# Nanobody substitutions against F0F1 ATP synthase subunit epsilon

The target is subunit epsilon of a bacterial F0F1 ATP synthase.

Target sequence: MTLLLSVPTGVVLDVPVTKVSGESDRGSFTLLPRHADGAMLLRPGLLSYVGEDGAEVFVAVDEGVLVKAGEQVRVACMRAVVAGDLEGARSALARHLRERSEHERKARSVLMALEADVLRRLGELR

Starting nanobody, numbered sequentially along the chain: QVQLVESGGGLVQVGGSLRLSCVVSGSINDNYSMGWYRQAPGKRREMVADIFNNGDTNYAGSVKGRFTISRDNAKKTSYLQMNNVKPEDTGVYYCRLIFRRTYWGQGTQVTVSS

Computed backbone of the complex, before any changes:
Amino acid sequence: MTLLLSVPTGVVLDVPVTKVSGESDRGSFTLLPRHADGAMLLRPGLLSYVGEDGAEVFVAVDEGVLVKAGEQVRVACMRAVVAGDLEGARSALARHLRERSEHERKARSVLMALEADVLRRLGELR
Amino acid sequence: QVQLVESGGGLVQVGGSLRLSCVVSGSINDNYSMGWYRQAPGKRREMVADIFNNGDTNYAGSVKGRFTISRDNAKKTSYLQMNNVKPEDTGVYYCRLIFRRTYWGQGTQVTVSS
Repeated sequence: MTLLLSVPTGVVLDVPVTKVSGESDRGSFTLLPRHADGAMLLRPGLLSYVGEDGAEVFVAVDEGVLVKAGEQVRVACMRAVVAGDLEGARSALARHLRERSEHERKARSVLMALEADVLRRLGELR
Repeated sequence: QVQLVESGGGLVQVGGSLRLSCVVSGSINDNYSMGWYRQAPGKRREMVADIFNNGDTNYAGSVKGRFTISRDNAKKTSYLQMNNVKPEDTGVYYCRLIFRRTYWGQGTQVTVSS
């Protein structure tokens, strides 16, 4: 089975794997080579795979889509950090979620500043 | 074939500085993560610093502010700059590469002396 993980800037992983695990909009999942084909939505969370050497590698991912077609698993998401171990992946995920919250806060601040400027300009037109 | 070659270990005085290097030999692209781990005698191997495929870094609390991890993609090399070293930094330092799978270096000894 092959895992192909892509982000907008390109392919992050193209590796042979024996297992892929993660979190979908419907709960936790585990995919093996004989698992039925299908598609699922991924939540921001941890994705993991087991390579042919038996080692598990953890990846912090953003929202995305996973498609299994035969022995190929394709994942497309906005961000992916290949962290290796579980603690590294948890730290990367926590940083990503914090950065998203900061961006939302900054966008709200920009909108408030624009609103105030518009009100000031309207007051000047009198 | 991918192999890791570590260098830069040795003796360093308390409060001094040391720079470790880890060169990847073999064919890899830029979508890799690297890290440095250490093991003191009788203790588990512990994470020191990671630098991920997107450039983000992570540090153990005990080294934050004193150690800096970096990488040079053109040279396929990771660096660990160790400043203001302490006796508890003594141990074998291992380079870790994640490129499709996990690779480990052989380790390089760092000994902090007073």

All structures and binding outcomes here come from computation rather than measurement.

## Ser33Arg/Asn53Asp/Asn58Tyr

The binder's Ser33 in CDR1 and Asn53 in CDR2 both hydrogen-bond to the target's backbone at Val82. Asn53 also bonds to the backbone of Ala80 and rests against Val82, while binder Asn58 grazes the target's Ser91 and Arg95. Do these substitutions weaken binding?

Yes, it is predicted to be weaker, with no reliable pose, so the starting sequence remains the working design. Arginine may be too large at 33, and aspartate lacks the hydrogen-bond donor of asparagine.

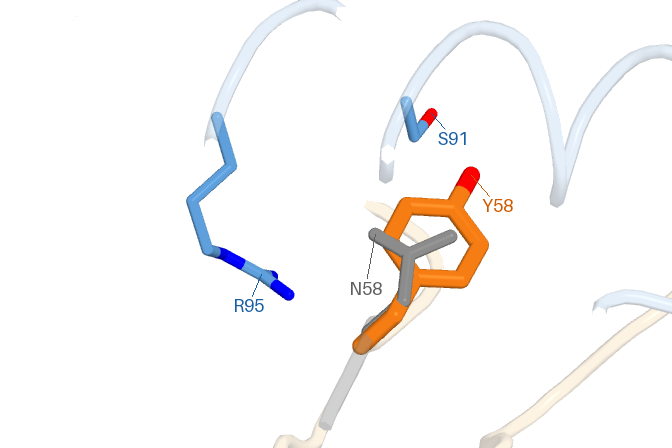
Asn58Tyr is laid onto the earlier pose near target Ser91 and Arg95, with the old side chain gray, the new one orange and target residues blue. Here and below, any dashes link polar atoms that lie close in one sampled model; the text counts only contacts that most of the models share.

## Asn31Asp/Asp50Glu

The binder's Asn31 in CDR1 hydrogen-bonds to the backbone of target Val11 and lies against Val12. Asp50 in CDR2 has no lasting partner. Is this version a better binder than the working design?

No, it is a poorer one in the prediction, and its placement is uncertain. Losing the amide at 31 could break the backbone bond, though this trial cannot separate the two changes.

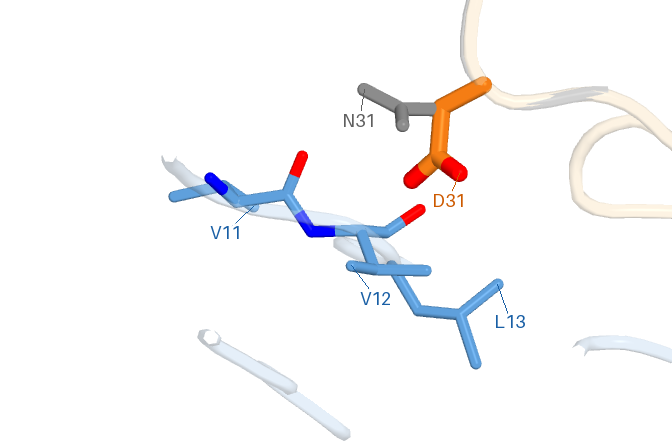
Asn31Asp is overlaid on the earlier pose beside target Val11, Val12 and Leu13.

## Ser33Thr/Asn58Gln/Thr102Ile

Binder Ser33 bonds to the target's Val82 backbone, Asn58 brushes its Ser91 and Arg95, and Thr102 in CDR3 makes no consistent contact. Could these substitutions tighten the hold?

Yes, the predicted hold is far tighter, and this becomes the working design. Thr33 keeps the backbone bond, Gln58 lightly touches the target's helix at Gly88, Ser91, Ala92 and Arg95, and Ile102 settles against its Val57 and Gly84. Adding nonpolar surface while keeping a hydroxyl at 33 may help, but the credit belongs to the set.

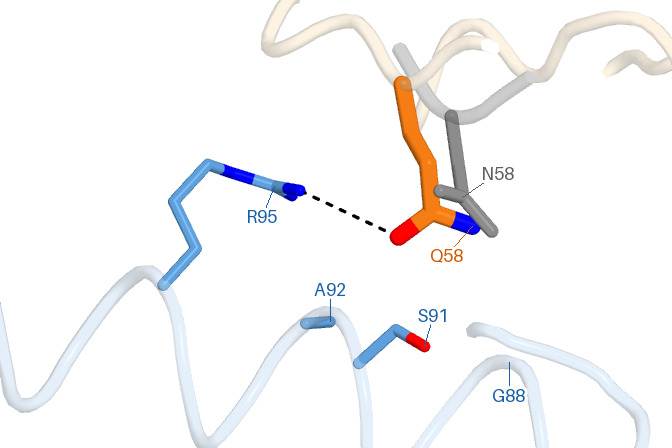
Asn58Gln is shown with target Gly88, Ser91, Ala92 and Arg95.

## Asn53Arg/Ile102Asp

Binder Asn53 bonds to the target's backbone at Ala80 and Val82, and Ile102 leans on its Val57 and Gly84. Does putting charges here help or harm?

It harms predicted binding greatly, leaving no dependable pose. Arginine probably cannot reproduce the short amide's bonds, and aspartate brings a charge to a largely nonpolar patch.

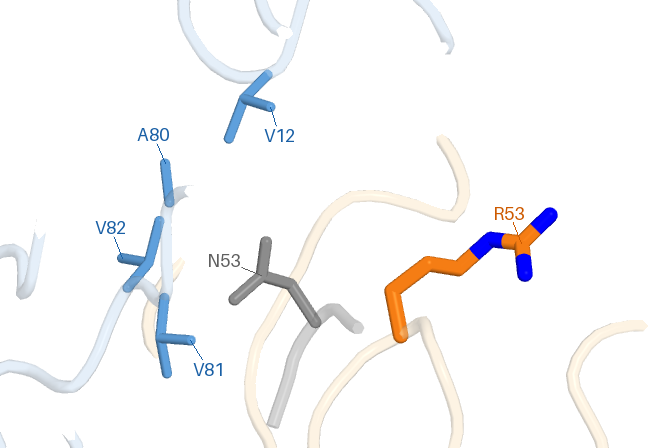
Asn53Arg is placed on the earlier pose among target Val12, Ala80, Val81 and Val82.

## Asp50Glu/Arg100Lys

Binder Asp50 lacks a steady contact. Arg100 in CDR3 bonds to the backbone of target Asp14, lies on Val15, and uses its own backbone to bond to Tyr49. Do these charge-preserving substitutions weaken binding?

No, it is predicted to be stronger, and both enter the working design. Glu50 just reaches the target's Ala83, while Lys100 keeps the Val15 and Tyr49 contacts but loses the Asp14 bond. These small shifts do not clearly explain the gain. Since Asp50Glu also appeared in the second trial, Asn31Asp looks the likelier problem there, although the background differs.

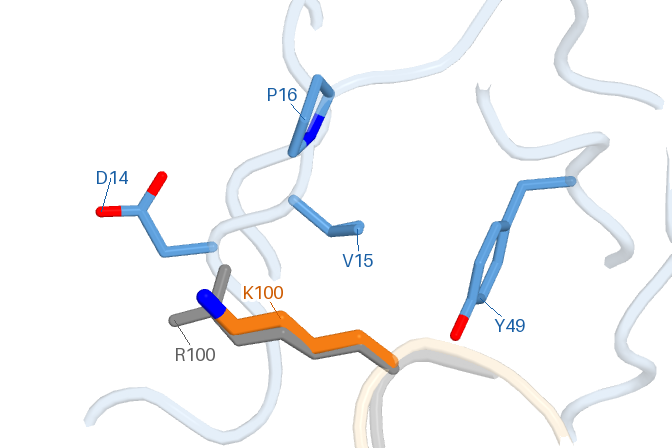
Arg100Lys appears with target Asp14, Val15, Pro16 and Tyr49.

## Asp56Lys/Thr57Val

In CDR2, binder Asp56 now forms a salt bridge with the target's Arg79, and the backbone of Thr57 bonds to its Arg95. Does this pair make a better binder?

No, the computed result is a far poorer binder with no trustworthy pose. Lysine near two target arginines probably turns attraction into repulsion. Valine could in principle keep a backbone bond, so its part is less clear.

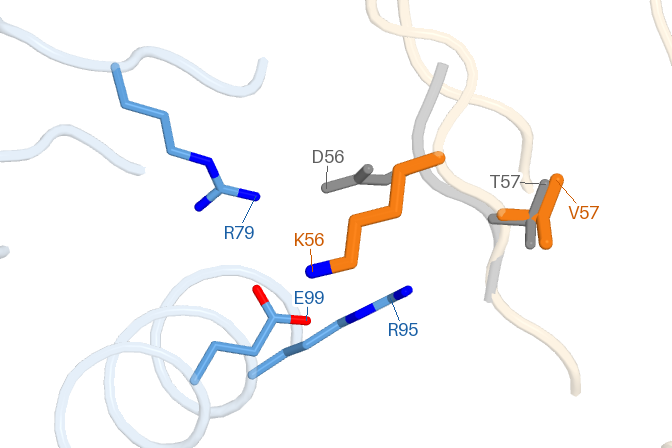
Asp56Lys/Thr57Val is set on the earlier pose near target Arg79, Arg95 and Glu99.

## Arg96His/Ile98Phe/Ile102Val

All three positions lie in the binder's CDR3. Arg96 pairs with the target's Asp85 and bonds to its Ala83 backbone, Ile98 covers target Val82, Ala83 and Gly84, and Ile102 meets Gly84. Could the new trio hold more tightly?

No, a much looser hold is expected, and the pose is unresolved. Histidine is shorter than arginine and mostly uncharged, so the salt bridge is probably lost. A rigid ring may also fit badly at 98.

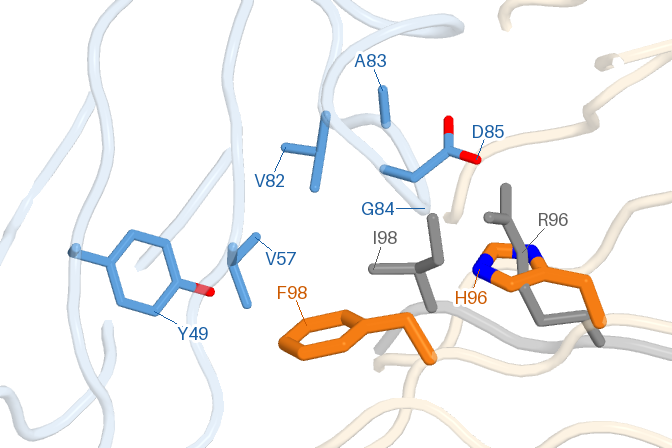
Ile98Phe and Arg96His are drawn with target Val57, Val82, Ala83, Gly84 and Asp85.

## Phe52Ile/Lys100His/Arg101Leu

Binder Phe52 in CDR2 sits on the target's Val81 and Ala83. Lys100 contacts target Val15 and Tyr49, and Arg101 in CDR3 forms a salt bridge with target Asp53. Do these substitutions help or harm?

They do great harm in the prediction, and no convincing pose emerges. Removing two positive charges near the target's aspartates is a plausible cause, as is the changed shape at 52.

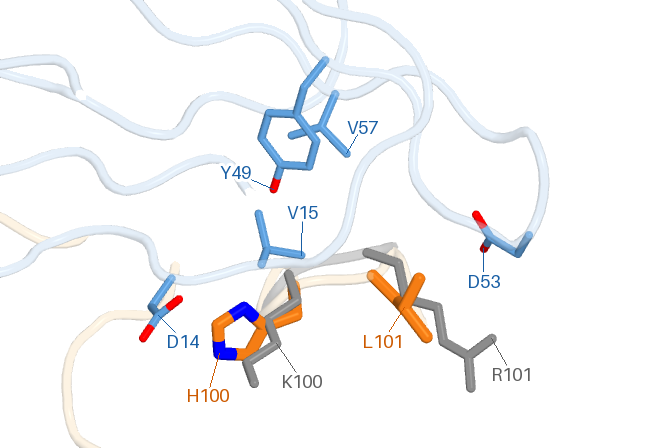
Lys100His and Arg101Leu are overlaid on the earlier pose near target Asp14, Val15, Tyr49 and Asp53.

## Ile98Arg/Ile102Leu

Binder Ile98 rests on the target's Val82, Ala83 and Gly84, and Ile102 shares the Gly84 contact. Does replacing both isoleucines weaken binding?

Yes, predicted binding is far weaker, without a settled pose. Burying arginine's charge against small nonpolar residues would be costly, although the leucine may contribute too.

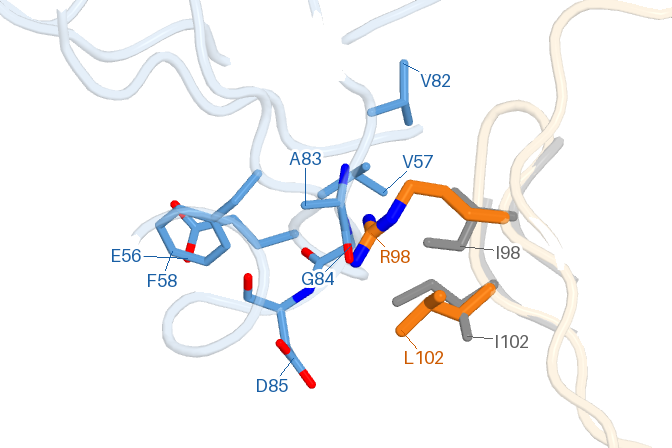
Ile98Arg/Ile102Leu is laid onto the earlier pose with target Val57, Val82, Ala83 and Gly84.

## Asn31Leu/Thr33Leu/Asn54Leu

Binder Asn31 and Thr33 bond to the target's backbone at Val11 and Val82, respectively, and Asn54 in CDR2 skims its Arg79 and Val81. Do three leucines make a better binder?

No, the modelled binder is much poorer and cannot be placed reliably. Even a valine-rich surface exposes polar backbone groups, and leucine's side chain cannot hydrogen-bond to them, which may explain the loss.

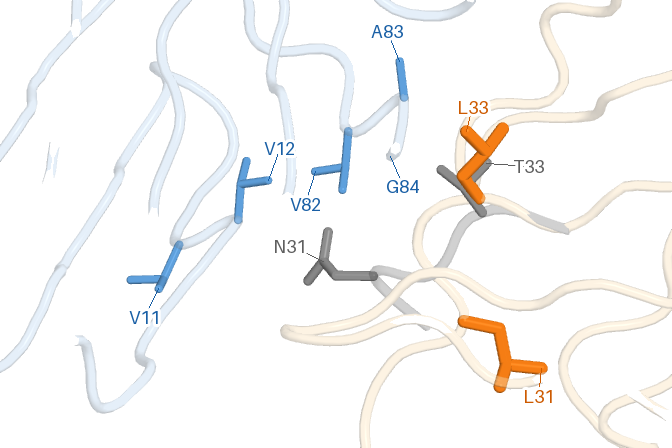
Thr33Leu and Asn31Leu are placed on the earlier pose beside target Val11, Val12 and Val82.

## Asn53Val/Lys100His

Binder Asn53 links to the target's Ala80 and Val82 backbone, while Lys100 lies on its Val15 and bonds to Tyr49. Could this pair tighten the hold?

No, the computed hold is far looser, and the docking is uncertain. Valine has no polar side-chain group, and histidine lacks lysine's reach and dependable charge. Either could matter.

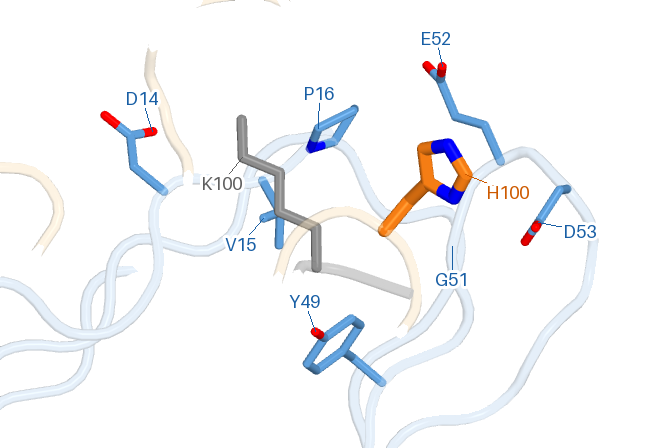
Lys100His is shown with target Asp14, Val15, Tyr49 and Asp53.

## Ile98Leu/Lys100Glu/Arg101Ile

Binder Ile98 spans target Val82 to Gly84, Lys100 touches target Val15, and Arg101 pairs with target Asp53. Does changing all three help or harm?

It harms predicted binding severely, and no clear pose is found. The loop loses two positive charges and gains a negative one near the target's Asp14 and Asp53, which could mask any effect of the milder change at 98.

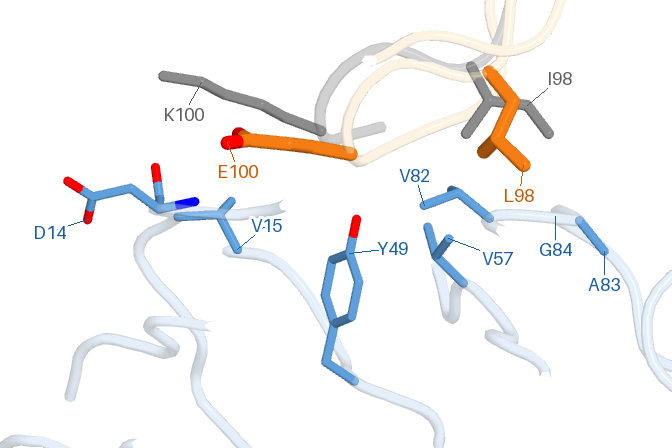
Lys100Glu and Ile98Leu are set on the earlier pose near target Asp14, Val15, Tyr49 and Val82.

## Asn31Glu/Ile98Trp/Arg101His

Binder Asn31 bonds to the target's Val11 backbone, Ile98 lies along its Val82 to Gly84, and Arg101 bridges to its Asp53. Is binding weaker with these substitutions?

Yes, it is expected to be much weaker, with no credible pose. Tryptophan may crowd the interface, while the other two changes put a hydrogen bond and a salt bridge at risk.

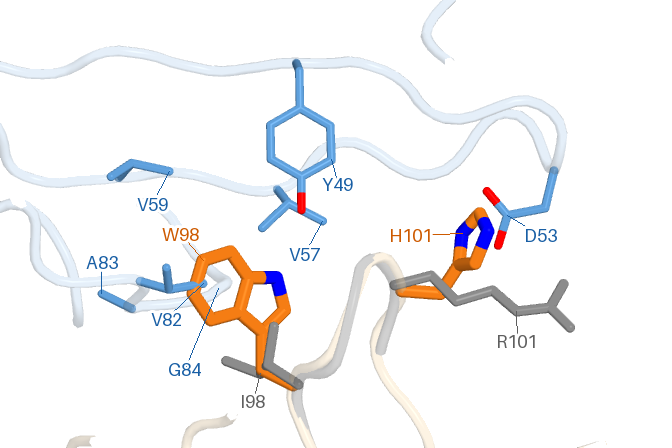
Ile98Trp and Arg101His are overlaid on the earlier pose with target Asp53, Val57 and Val82.

## Asn31Arg/Asn54Gly/Ile102Met

Binder Asn31 meets the target's Val11 and Val12, Asn54 brushes its Arg79 and Val81, and Ile102 rests on its Gly84. Is this variant the better binder?

No, it is predicted to be far poorer, and its position is ill defined. Arginine may be too long at 31 and glycine may loosen CDR2, but the contacts single out no cause.

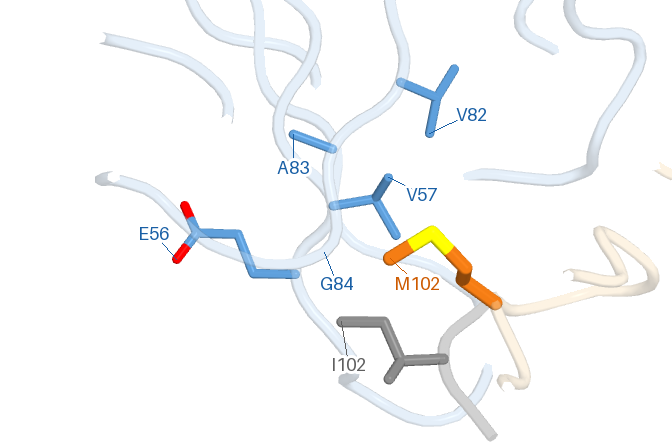
Ile102Met appears with target Glu56, Val57, Ala83 and Gly84.

## Phe52Tyr/Ile98Ala

Binder Phe52 covers the target's Val81 and Ala83, and Ile98 covers its Val82, Ala83 and Gly84. Could an added hydroxyl and a smaller side chain give a tighter hold?

No, the modelled hold is much looser, and the binder shifts. Tyr52 keeps only target Val81, and Ala98 only Val82. Binder Asn31 trades its Val11 bond for bonds to target Thr9, and Glu50 gains one to the target's Gly84 backbone, but Asn53 loses its hold on Val82. The new hydrogen bonds apparently cannot make up for the lost contacts.

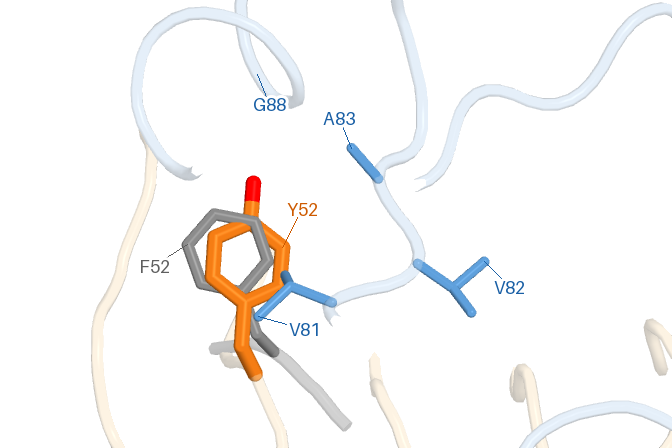
Phe52Tyr is drawn with target Val81, Val82, Ala83 and Gly88.

## Ile98Met/Arg101Leu

Binder Ile98 presses on target Val82 to Gly84, and Arg101 pairs with target Asp53. Do two nonpolar replacements help or harm?

They harm computed binding considerably, giving no firm pose. Leucine cannot form the salt bridge, and flexible methionine may fit less snugly than branched isoleucine.

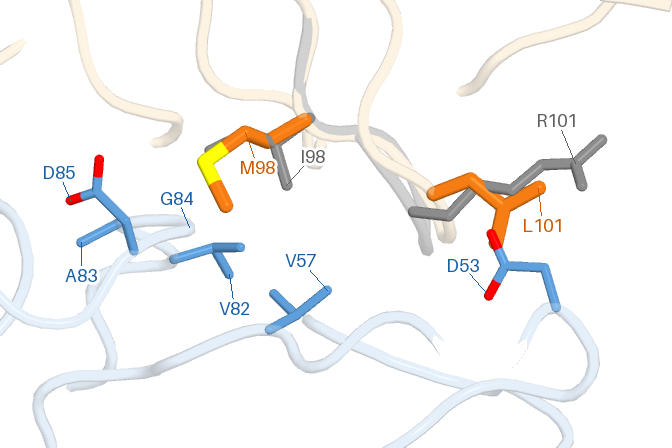
Ile98Met/Arg101Leu is laid onto the earlier pose near target Asp53, Val57 and Val82.

## Phe52Leu/Lys100Arg/Ile102Thr

Binder Phe52 sits on the target's Val81 and Ala83, Lys100 contacts its Val15 and Tyr49, and Ile102 touches its Gly84. The last two substitutions restore starting residues. Does this set weaken binding?

No, it is predicted to be far stronger, and all three are carried into the working design. The pose shifts. Leu52 keeps target Val81 and Ala83 and adds Gly88, the backbone of Arg100 bonds to the target's backbone at Val12 and Asp14, and Thr102 only grazes target Tyr49.

Binder Thr33 now nestles against target Val82, and Glu50 lies on Ala83 and bonds to the Gly84 backbone. Binder Asn31 loses its Val11 bond and most of its Val12 contact, and Asn53 no longer rests on Val82. The smaller leucine may let the binder reseat so that CDR3 pairs with a target strand, though no variant isolates it.

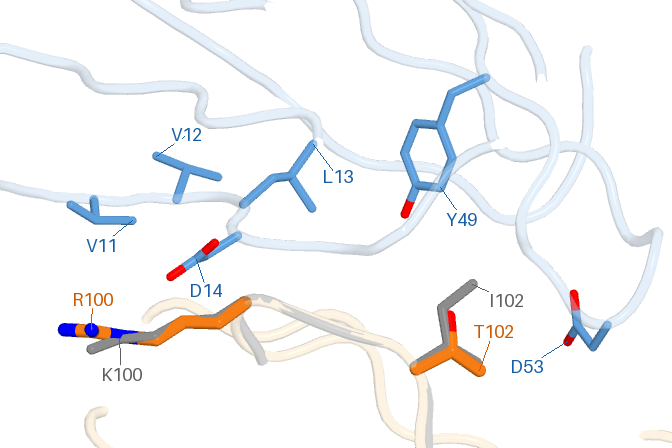
Lys100Arg and Ile102Thr are shown near target Val12, Asp14 and Tyr49, with the old binder laid onto the new pose.

## Asn31Phe/Glu50Tyr/Arg96Gln

Binder Glu50 touches target Ala83 and bonds to the Gly84 backbone, despite the like charge of Asp85 nearby. Asn31 now just brushes target Val12, and Arg96 skims target Ala55, Val57 and Gly84. Do these substitutions make a better binder?

No, a far poorer one is predicted, with no reliable placement. Tyrosine removes the like charge, but its bulk may disrupt the backbone bond. The light contacts at 31 and 96 explain little.

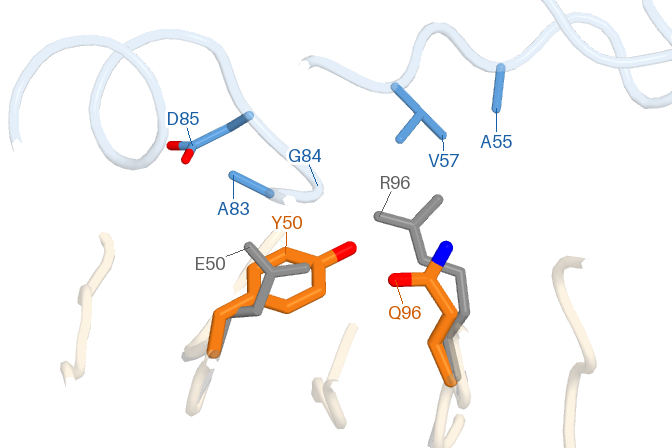
Glu50Tyr and Arg96Gln are placed on the earlier pose near target Ala83, Gly84 and Asp85.

## Asn31Met/Leu52Ile/Thr102Tyr

Binder Leu52 lies across the target's Val81, Ala83 and Gly88, while Asn31 and Thr102 lightly touch its Val12 and Tyr49, respectively. Could these substitutions tighten the hold?

No, the expected hold is far looser, and the pose is doubtful. Isoleucine branches closer to the backbone than leucine and may fit poorly at 52, or the larger residues at 31 and 102 may intrude.

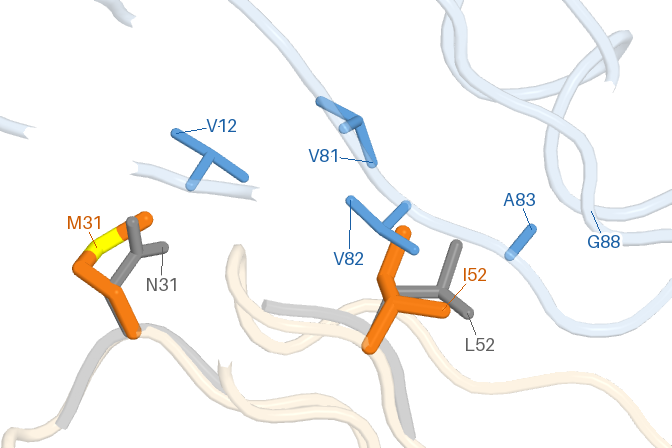
Leu52Ile and Asn31Met are overlaid on the earlier pose beside target Val12, Val81, Ala83 and Gly88.

## What the predictions favor

The best design overall comes from the Phe52Leu/Lys100Arg/Ile102Thr trial. It differs from the start by Ser33Thr/Asp50Glu/Phe52Leu/Asn58Gln and is predicted to bind far better, with a confidently modelled interface.

Final sequence: QVQLVESGGGLVQVGGSLRLSCVVSGSINDNYTMGWYRQAPGKRREMVAEILNNGDTQYAGSVKGRFTISRDNAKKTSYLQMNNVKPEDTGVYYCRLIFRRTYWGQGTQVTVSS

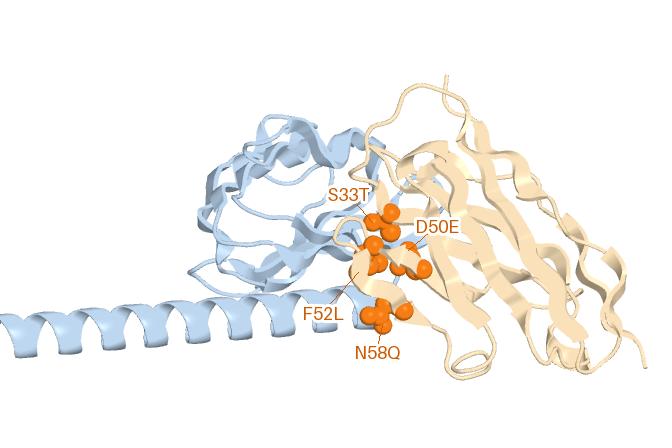
The whole final complex shows the target in pale blue and the binder in pale orange, with side chains that differ from the start as orange spheres.

The target's stretch from Ala80 to Gly84 carries much of the interface, and the predictions favor polar side chains that reach its backbone: binder Thr33 for Val82, Asn53 for Ala80 and Val82, and Glu50 for Gly84. Around these bonds they favor medium-sized aliphatic residues, with binder Leu52 on target Val81, Ala83 and Gly88, and Ile98 on target Val57 and Val82.

At the edges, binder Asp56 supplies a negative charge for target Arg95, Gln58 rests on target Gly88, and Asn54 on target Val81. The predictions also favor long, positive side chains at binder 100 and 101, although in the final pose Arg100 bonds through its backbone and Arg101 lies on target Val15.

They disfavor charge reversals at binder 56 and 100, large residues at 33, and trading backbone hydrogen bonds for nonpolar bulk. Every variant replacing binder Asn31, Asn53, Arg96, Ile98 or Arg101 fares worse, as do both with isoleucine at 52. Each carries other substitutions too, so these are cautions about combinations rather than proof about single residues.